# Fitting a helical minibinder to a response regulator

How does a small helical protein grip a surface where oily side chains lie among charged and polar groups? Covering hydrocarbon is generally favourable, but a polar group taken out of water needs a new partner. Our target, a response regulator transcription factor from Bacteroidota, poses this problem to a 74-residue minibinder.

Target sequence: MNSKYHLLIVDENPYVADILIQTLKADFHITVANTGHDAARLLIQGNRFDCVLTELNLSVFSGLELTKLIRMSKLIFQTPIIVLSNAPDSNTRIECLEQGVDSYISKPFNPLEVKAKIHAILRRTAPAKEESPEQKSSHLPSEDKPSWQPKSRILSMLLRGYLVAQSA

Starting binder: SLPRRIGEAIRRIAEEARRRLGVGEGDVVLSEAFNDMEERARLVASSSPEEAEELAEQFDALLDDATAYSRLRQ

Predicted complex (target, then binder):
């Protein structure tokens, strides 16, 4: 069953978002966030995306801050991030790469080039999970999960009896 | 039961996390995320142990992501 990959597009310019939707909707499920705050809300609420395409210059929570949020997250750390922004100086481009942006596309852009880059990134990062257990699929027991230890901080606390005593 | 204890733990830790992170009326991003988790925690007592354990894992992720967001917003 070929389910579509899901994209998050973050851009305050509705004309840009509309061009990207028109170009990409045949291949992808698309969610648009019109501000960095809306994008952050979606991610923190547990929404998952296969790729994030973001403008850098967002008014309240910037594309660089959004990149940092994703890269700091235990569960979405590896989400591919493409920045789509005006042609900045090389210092800004270098900072984006250092913070973990996977690709940078300068505006004005060719929408078909954007589509091709998204597909290329998804080919490289789409998991052949059975062949390449590079992530949590290997779930190294020596790191934090011996056979008897709980998988979350809450379960660890409950096994130690810590929180029940406080509620009494 | 384990599900009831997990739900109680989530609600108490979430209340502490709200205070520590400064989640106020103007912080829609964090406020909505914590409200949803607390409601799910209220309902988890009647769930299977496996469902409750998954909720606890989702809560750990929420705590980490909320902390990162709060720090970046500052």
């Amino acid at each position: 069953m070929n389910s579509k990959y899901h994209l998050l597009i973050v851009d305050e310019n509705p004309y840009v978002a509309d061009i990207l939707i028109q170009t990409l909707k045949a291949d992808f499920h698309i969610t648009v966030a019109n501000t960095g705050h809306d994008a952050a809300r979606l991610l923190i609420q547990g929404n998952r995306f296969d790729c994030v395409l973001t403008e850098l210059n967002l008014s309240v929570f910037s594309g660089l801050e959004l990149t940092k949020l994703i890269r700091m997250s235990k569960l979405i750390f590896q989400t591919p991030i493409i920045v789509l922004s005006n042609a900045p100086d090389s210092n800004t481009r270098i900072e984006c790469l250092e913070q973990g942006v996977d690709s940078y596309i300068s505006k004005p852009f060719n929408p078909l080039e954007v589509k091709a880059k998204i597909h290329a990134i998804l080919r490289r990062t789409a998991p052949a999970k059975e062949e390449s257990p590079e992530q949590k699929s290997s779930h190294l027991p020596s790191e934090d999960k011996p056979s008897w230890q709980p998988k979350s901080r809450i379960l660890s606390m409950l096994l130690r009896g810590y929180l029940v005593a406080q509620s009494a | 039961s384990l599900p009831r204890r997990i739900g109680e733990a989530i609600r108490r830790i979430a209340e502490e996390a709200r205070r520590r992170l400064g989640v106020g009326e103007g912080d829609v991003v964090l406020s909505e995320a914590f409200n949803d988790m607390e409601e799910r925690a209220r309902l988890v007592a009647s769930s299977s142990p496996e469902e409750a354990e998954e909720l606890a894992e989702q809560f750990d992720a929420l705590l980490d992501d909320a902390t990162a967001y709060s720090r970046l917003r500052q």

All structures and binding effects here are computed, and only experiments could confirm them. Every substitution is made in the binder, and each mutant is built on the running best and compared with it.

## Helices 2 and 3 at the target surface

Would you expect Tyr69 to Thr, in helix 3, to destabilise the complex?

Result: Yes, the complex is predicted to be far less stable, so Tyr69 stays. The tyrosine lies against target His37, Ala40, Ile44 and Phe61 and hydrogen-bonds to His37. With threonine, no reliable binding arrangement emerges. Its short side chain probably cannot cover the surface that the ring spans.

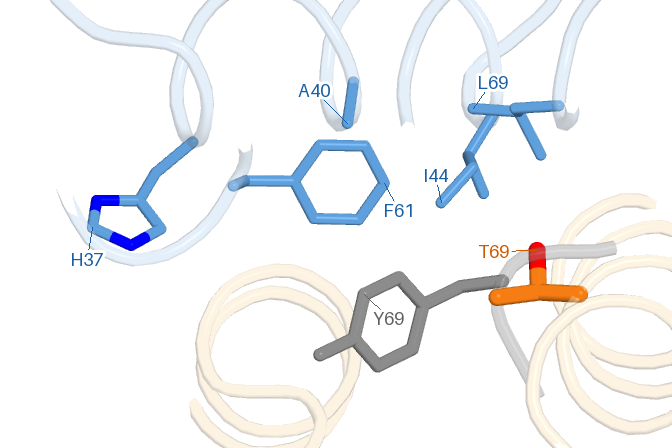
Tyr69 to Thr, with the old side chain in gray, the new one in orange, and target residues including His37, Ile44 and Phe61 in blue. Only one of the repeated predictions is pictured each time, with dashes for its possible hydrogen bonds; the discussion ignores those that don't recur across predictions.

True or false: Asp65 to Asn, in helix 3, would boost affinity.

Result: True, predicted affinity rises sharply, and this mutant becomes the running best. Asparagine keeps the hydrogen bond to target Ser73, adds one to the backbone of target Leu43 and touches Ile44. Its amide can donate hydrogen bonds, which a charged aspartate cannot, and this may explain the gain. The improvement comes even though binder Tyr69 loses its hydrogen bond to target His37.

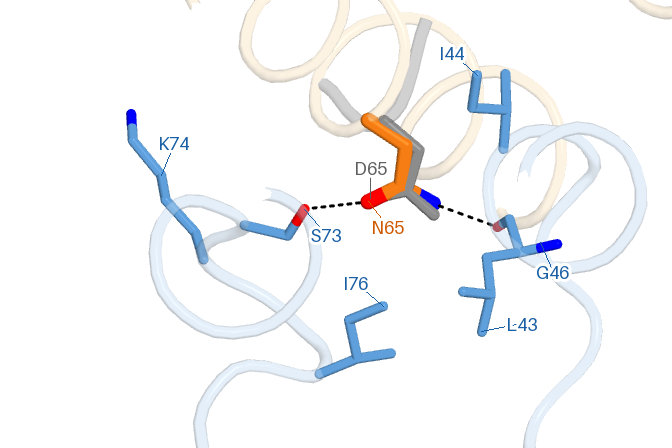
Asp65 to Asn, beside target Leu43, Ile44 and Ser73.

Suppose we change Val29 to Trp, in helix 2. What happens to binding?

Result: Predicted binding falls steeply, and Val29 stays. Valine nestles against target His37, Ala40 and Arg41, whereas the mutant cannot be placed on the target with confidence. The large indole is probably too bulky for this spot.

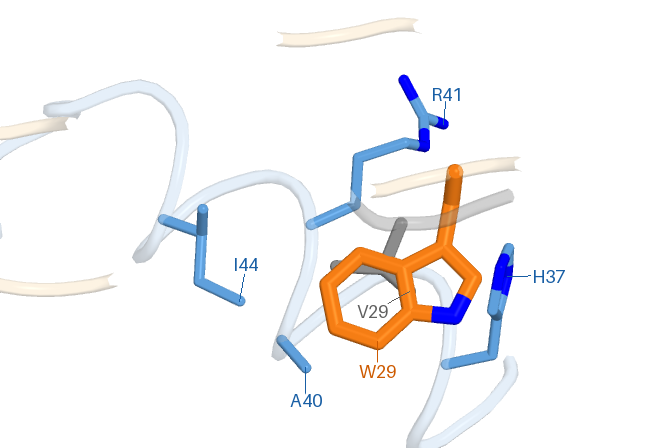
Val29 to Trp, with target His37, Ala40, Arg41 and Ile44.

How should Asp64 to Glu, in helix 3, rank against the running best?

Result: Above it in predicted binding, so Glu64 is carried forward. Both acids touch target Lys74 and hydrogen-bond to its backbone, but glutamate also reaches target Leu75. The extra methylene seems to add contact without sacrificing the bond.

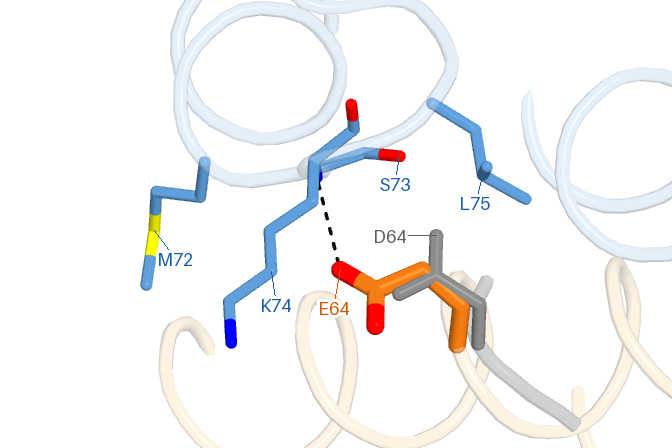
Asp64 to Glu, beside target Met72, Ser73, Lys74 and Leu75.

Would you expect Phe59 to Tyr together with Tyr69 to Phe, both in helix 3, to destabilise the complex?

Result: Yes, the modelled complex is greatly destabilised, and neither is kept. Binder residue 59 still meets target Ile154, and residue 69 still meets target Ile44, Phe61 and Leu69, so the contacts do not explain the loss. One ring gains a hydroxyl as the other loses one, and we cannot separate the effects.

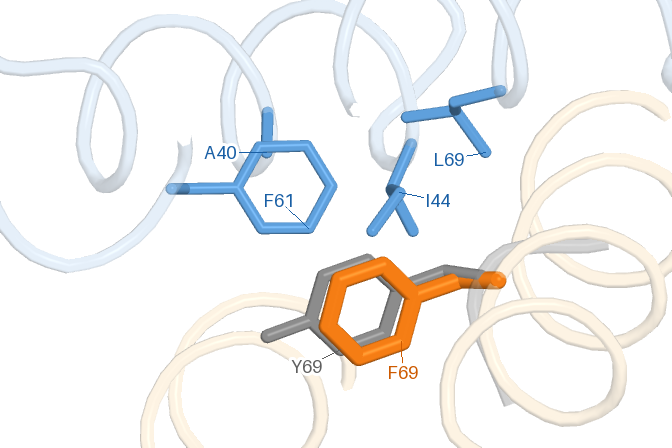
Tyr69 to Phe, among target Ala40, Ile44, Phe61 and Leu69.

## The margins of the interface

True or false: Arg4 to Glu, in helix 1, would boost affinity.

Result: False; computed affinity stays about level, and Arg4 remains. Neither side chain makes lasting contact with the target, which is probably why reversing the charge matters so little.

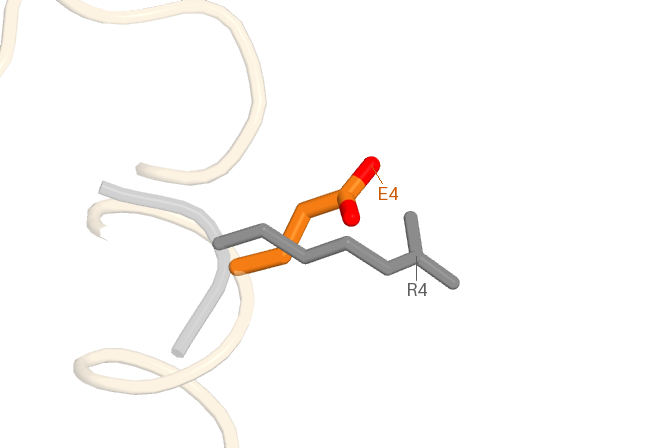
Arg4 to Glu, with no target residue near enough to draw.

What happens to binding if we change Ala61 to Glu, in helix 3?

Result: Binding is predicted to drop sharply, so Ala61 stays. Alanine only grazes target Ile44, Gly46 and Leu75. Glutamate rests on Leu75 and forms a salt bridge with target Arg48, so the contacts alone would mislead us. Perhaps fitting a larger, charged group here and stripping away its water costs more than the bridge repays.

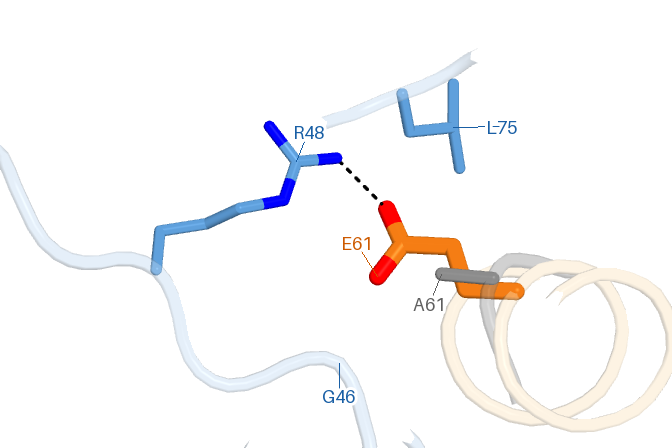
Ala61 to Glu, near target Gly46, Arg48 and Leu75.

## Around target Ile44 and Gln45

Where should Leu62 to Ile, in helix 3, rank against the running best?

Result: Far below it in predicted binding, and Leu62 stays. Leucine touches target Ile44, while isoleucine meets Gln45 instead, and binder Glu64 loses its hydrogen bond to the backbone of target Lys74. These side chains are isomers, so the likely cause is shape: isoleucine branches closer to the helix.

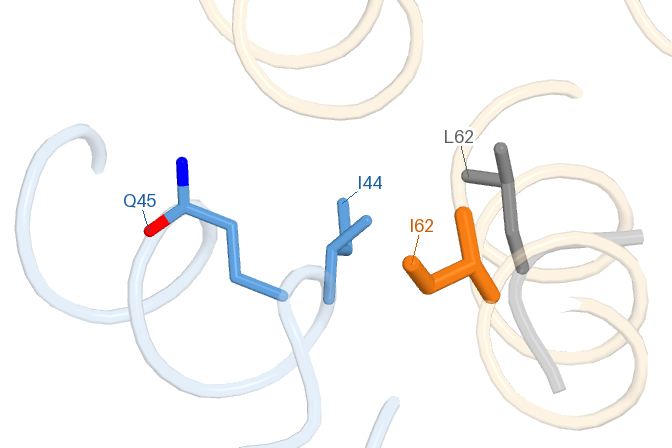
Leu62 to Ile, beside target Ile44 and Gln45.

Would you expect Ala33 to Leu, in helix 2, to destabilise the complex?

Result: Yes, predicted stability falls a long way, and leucine is not kept. It presses on target Ile44 and Gln45, which alanine scarcely reaches. However, binder Leu62 loses target Ile44, and binder Glu64 loses its bond to target Lys74. The long side chain may make room for itself by shifting the rest of the interface.

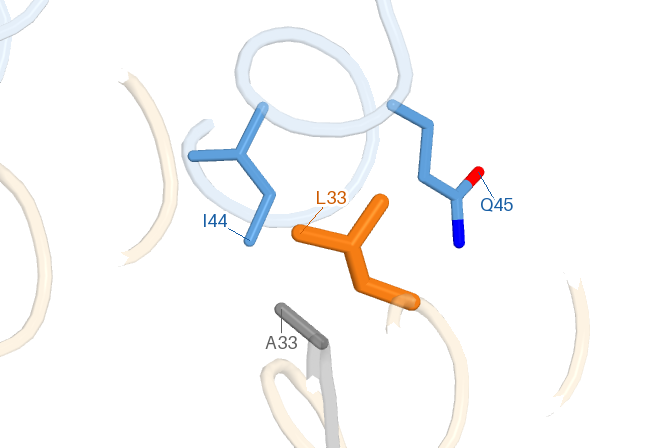
Ala33 to Leu, facing target Ile44 and Gln45.

True or false: Ala33 to Val would boost affinity.

Result: True, predicted affinity goes up, and Val33 joins the running best. Valine contacts target Arg41, Ile44 and Gln45 while sparing the contacts of binder Leu62 and Glu64. There are costs, including the salt bridge from binder Glu32 to target Arg41. Still, the comparison suggests a space that alanine underfills and leucine overfills.

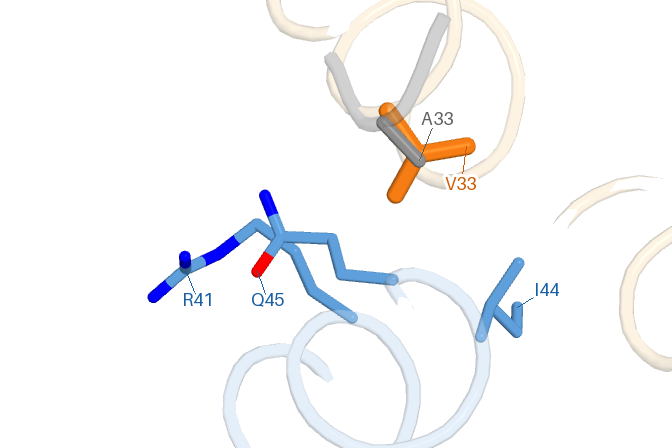
Ala33 to Val, facing target Arg41, Ile44 and Gln45.

## The patches at target Ile154 and His37

Suppose we change Ile10 to Glu, in helix 1. What happens to binding?

Result: Predicted binding decreases greatly, and Ile10 stays. Isoleucine makes a hydrophobic contact with target Ile154, and the mutant finds no convincing bound position. A carboxylate is presumably a poor partner for that hydrocarbon surface.

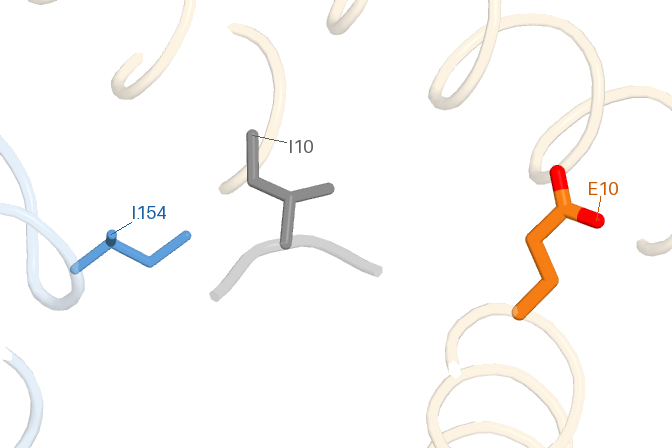
Ile10 to Glu, laid onto the earlier design's pose beside target Ile154.

How should a mutant with Val28 to Thr and Val29 to Ile, both in helix 2, rank against the running best?

Result: Above it in computed binding, and both are carried forward. Binder residue 28 only brushes target His37, before and after. Val29 in the running best touches just that histidine, while isoleucine also reaches target Arg41, and binder Leu30 gains target Ile44. Modest growth may suit a spot where tryptophan seems too large, but neither substitution is tested alone.

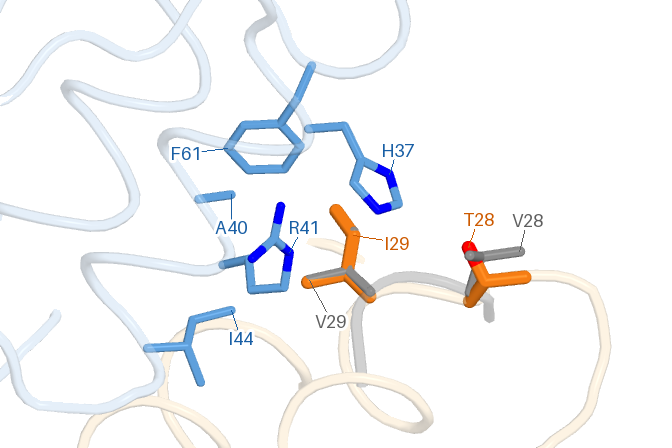
Val29 to Ile and Val28 to Thr, with target residues including His37, Arg41 and Ile44.

Would you expect Ile29 to Val, paired with Asp60 to Glu in helix 3, to destabilise the complex?

Result: Yes, the complex is predicted to be less stable, and the running best is unchanged. Valine still meets target His37 and Arg41 and adds Ala40. Binder Asp60 lies against target Ser152 and Arg153 and hydrogen-bonds to the latter's backbone; glutamate trades all this for contact with target Ile154. That lost bond is a plausible cause, though the return to valine may contribute.

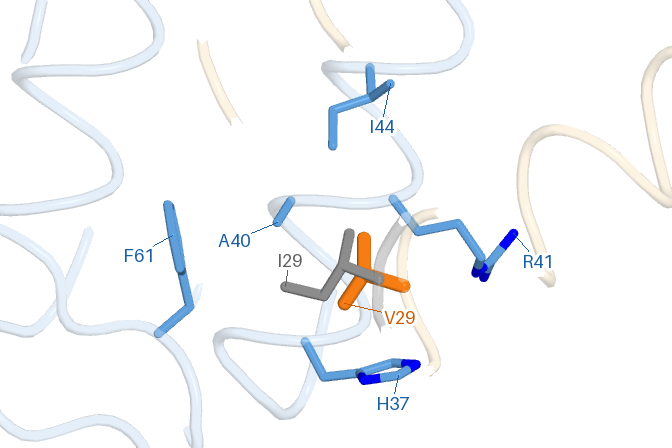
Ile29 to Val, with target residues including His37, Ala40 and Arg41.

## The C-terminal part of helix 3 and the face of helix 1

True or false: Asn65 to Met with Arg71 to Val, both in helix 3, would boost affinity.

Result: False; predicted affinity goes down, and neither is kept. Methionine touches target Leu43, Ile44, Leu69, Ser73 and Ile76 but gives up asparagine's hydrogen bonds. Binder residue 71 meets target Met72 either way. Extra packing may be a poor exchange for those bonds, although the paired substitutions leave the blame uncertain.

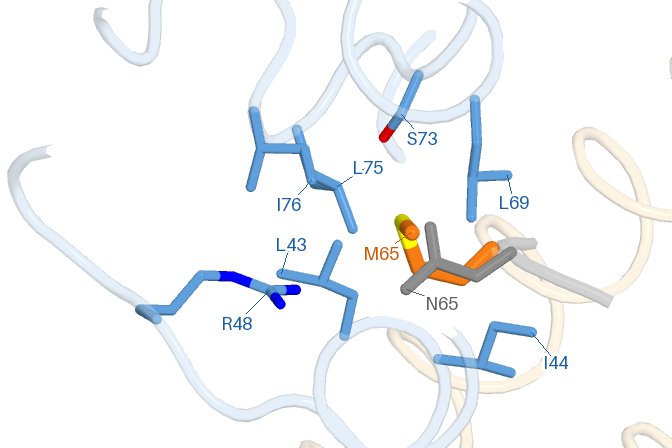
Asn65 to Met, among target Leu43, Ile44, Leu69, Ser73 and Ile76.

What happens to binding if we change Ile13 to Asn, in helix 1?

Result: Modelled binding stays about where it is, and Ile13 is retained. Isoleucine touches target Ile154 and Met157, while asparagine keeps only Ile154. The methionine contact therefore seems to contribute little.

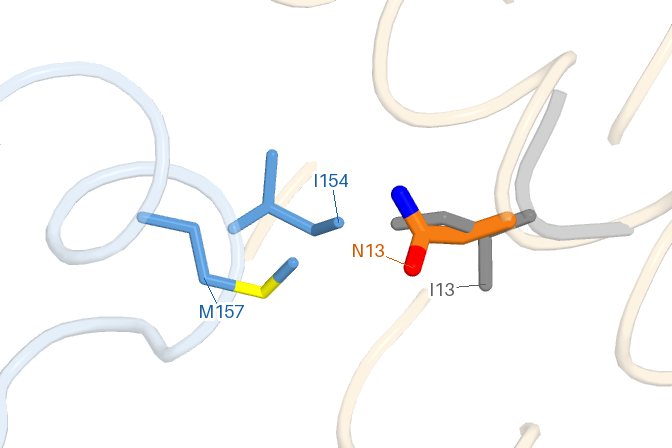
Ile13 to Asn, beside target Ile154 and Met157.

How should Tyr69 to Arg, in helix 3, rank against the running best?

Result: Far below it in predicted binding, so Tyr69 stays. The ring sits against target Ile44 and Phe61, and with arginine no dependable complex emerges. Arginine has length, but a flexible, charged chain probably cannot replace a ring on this nonpolar patch.

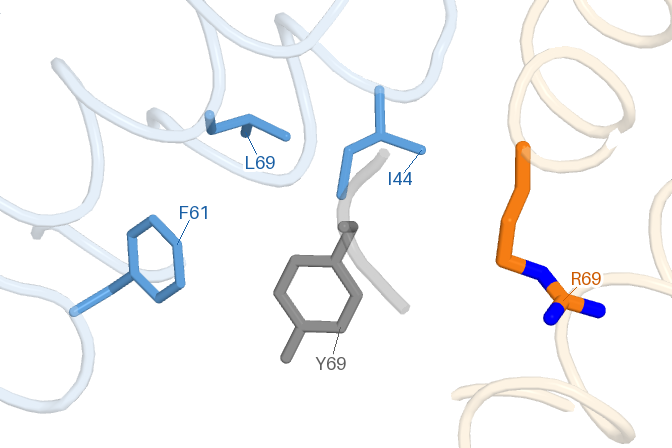
Tyr69 to Arg, laid onto the earlier design's pose near target Ile44, Phe61 and Leu69.

## The whole interface

The best design overall carries Val28 to Thr, Val29 to Ile, Ala33 to Val, Asp64 to Glu and Asp65 to Asn. It is predicted to bind far better than the starting binder, with a confidently modelled interface.

Final binder: SLPRRIGEAIRRIAEEARRRLGVGEGDTILSEVFNDMEERARLVASSSPEEAEELAEQFDALLENATAYSRLRQ

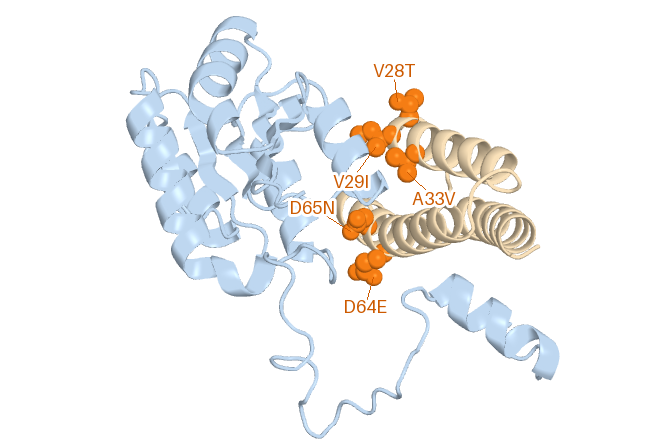
The final complex, with the target in pale blue, the binder in pale orange and the side chains that differ from the start as orange spheres.

What, then, does this target want? Around its Ile44 and Phe61, the predictions favor closely fitted packing from the binder: tyrosine at 69, leucine at 62 and a compact valine at 33. Beside target His37, they favor isoleucine at binder position 29, tested together with threonine at 28. Near target Ile154, they favor keeping binder Ile10 hydrophobic, and the best design also retains Phe59.

Where the target offers backbone groups, the predictions favor polar partners of suitable length, above all binder Asn65, along with Glu64 and probably Asp60. Binder positions 4 and 13 tolerate the substitutions tried. The things to avoid in the binder are excess bulk at 29 or 33, glutamate at 10 or 61, isoleucine at 62 and loss of the ring at 69.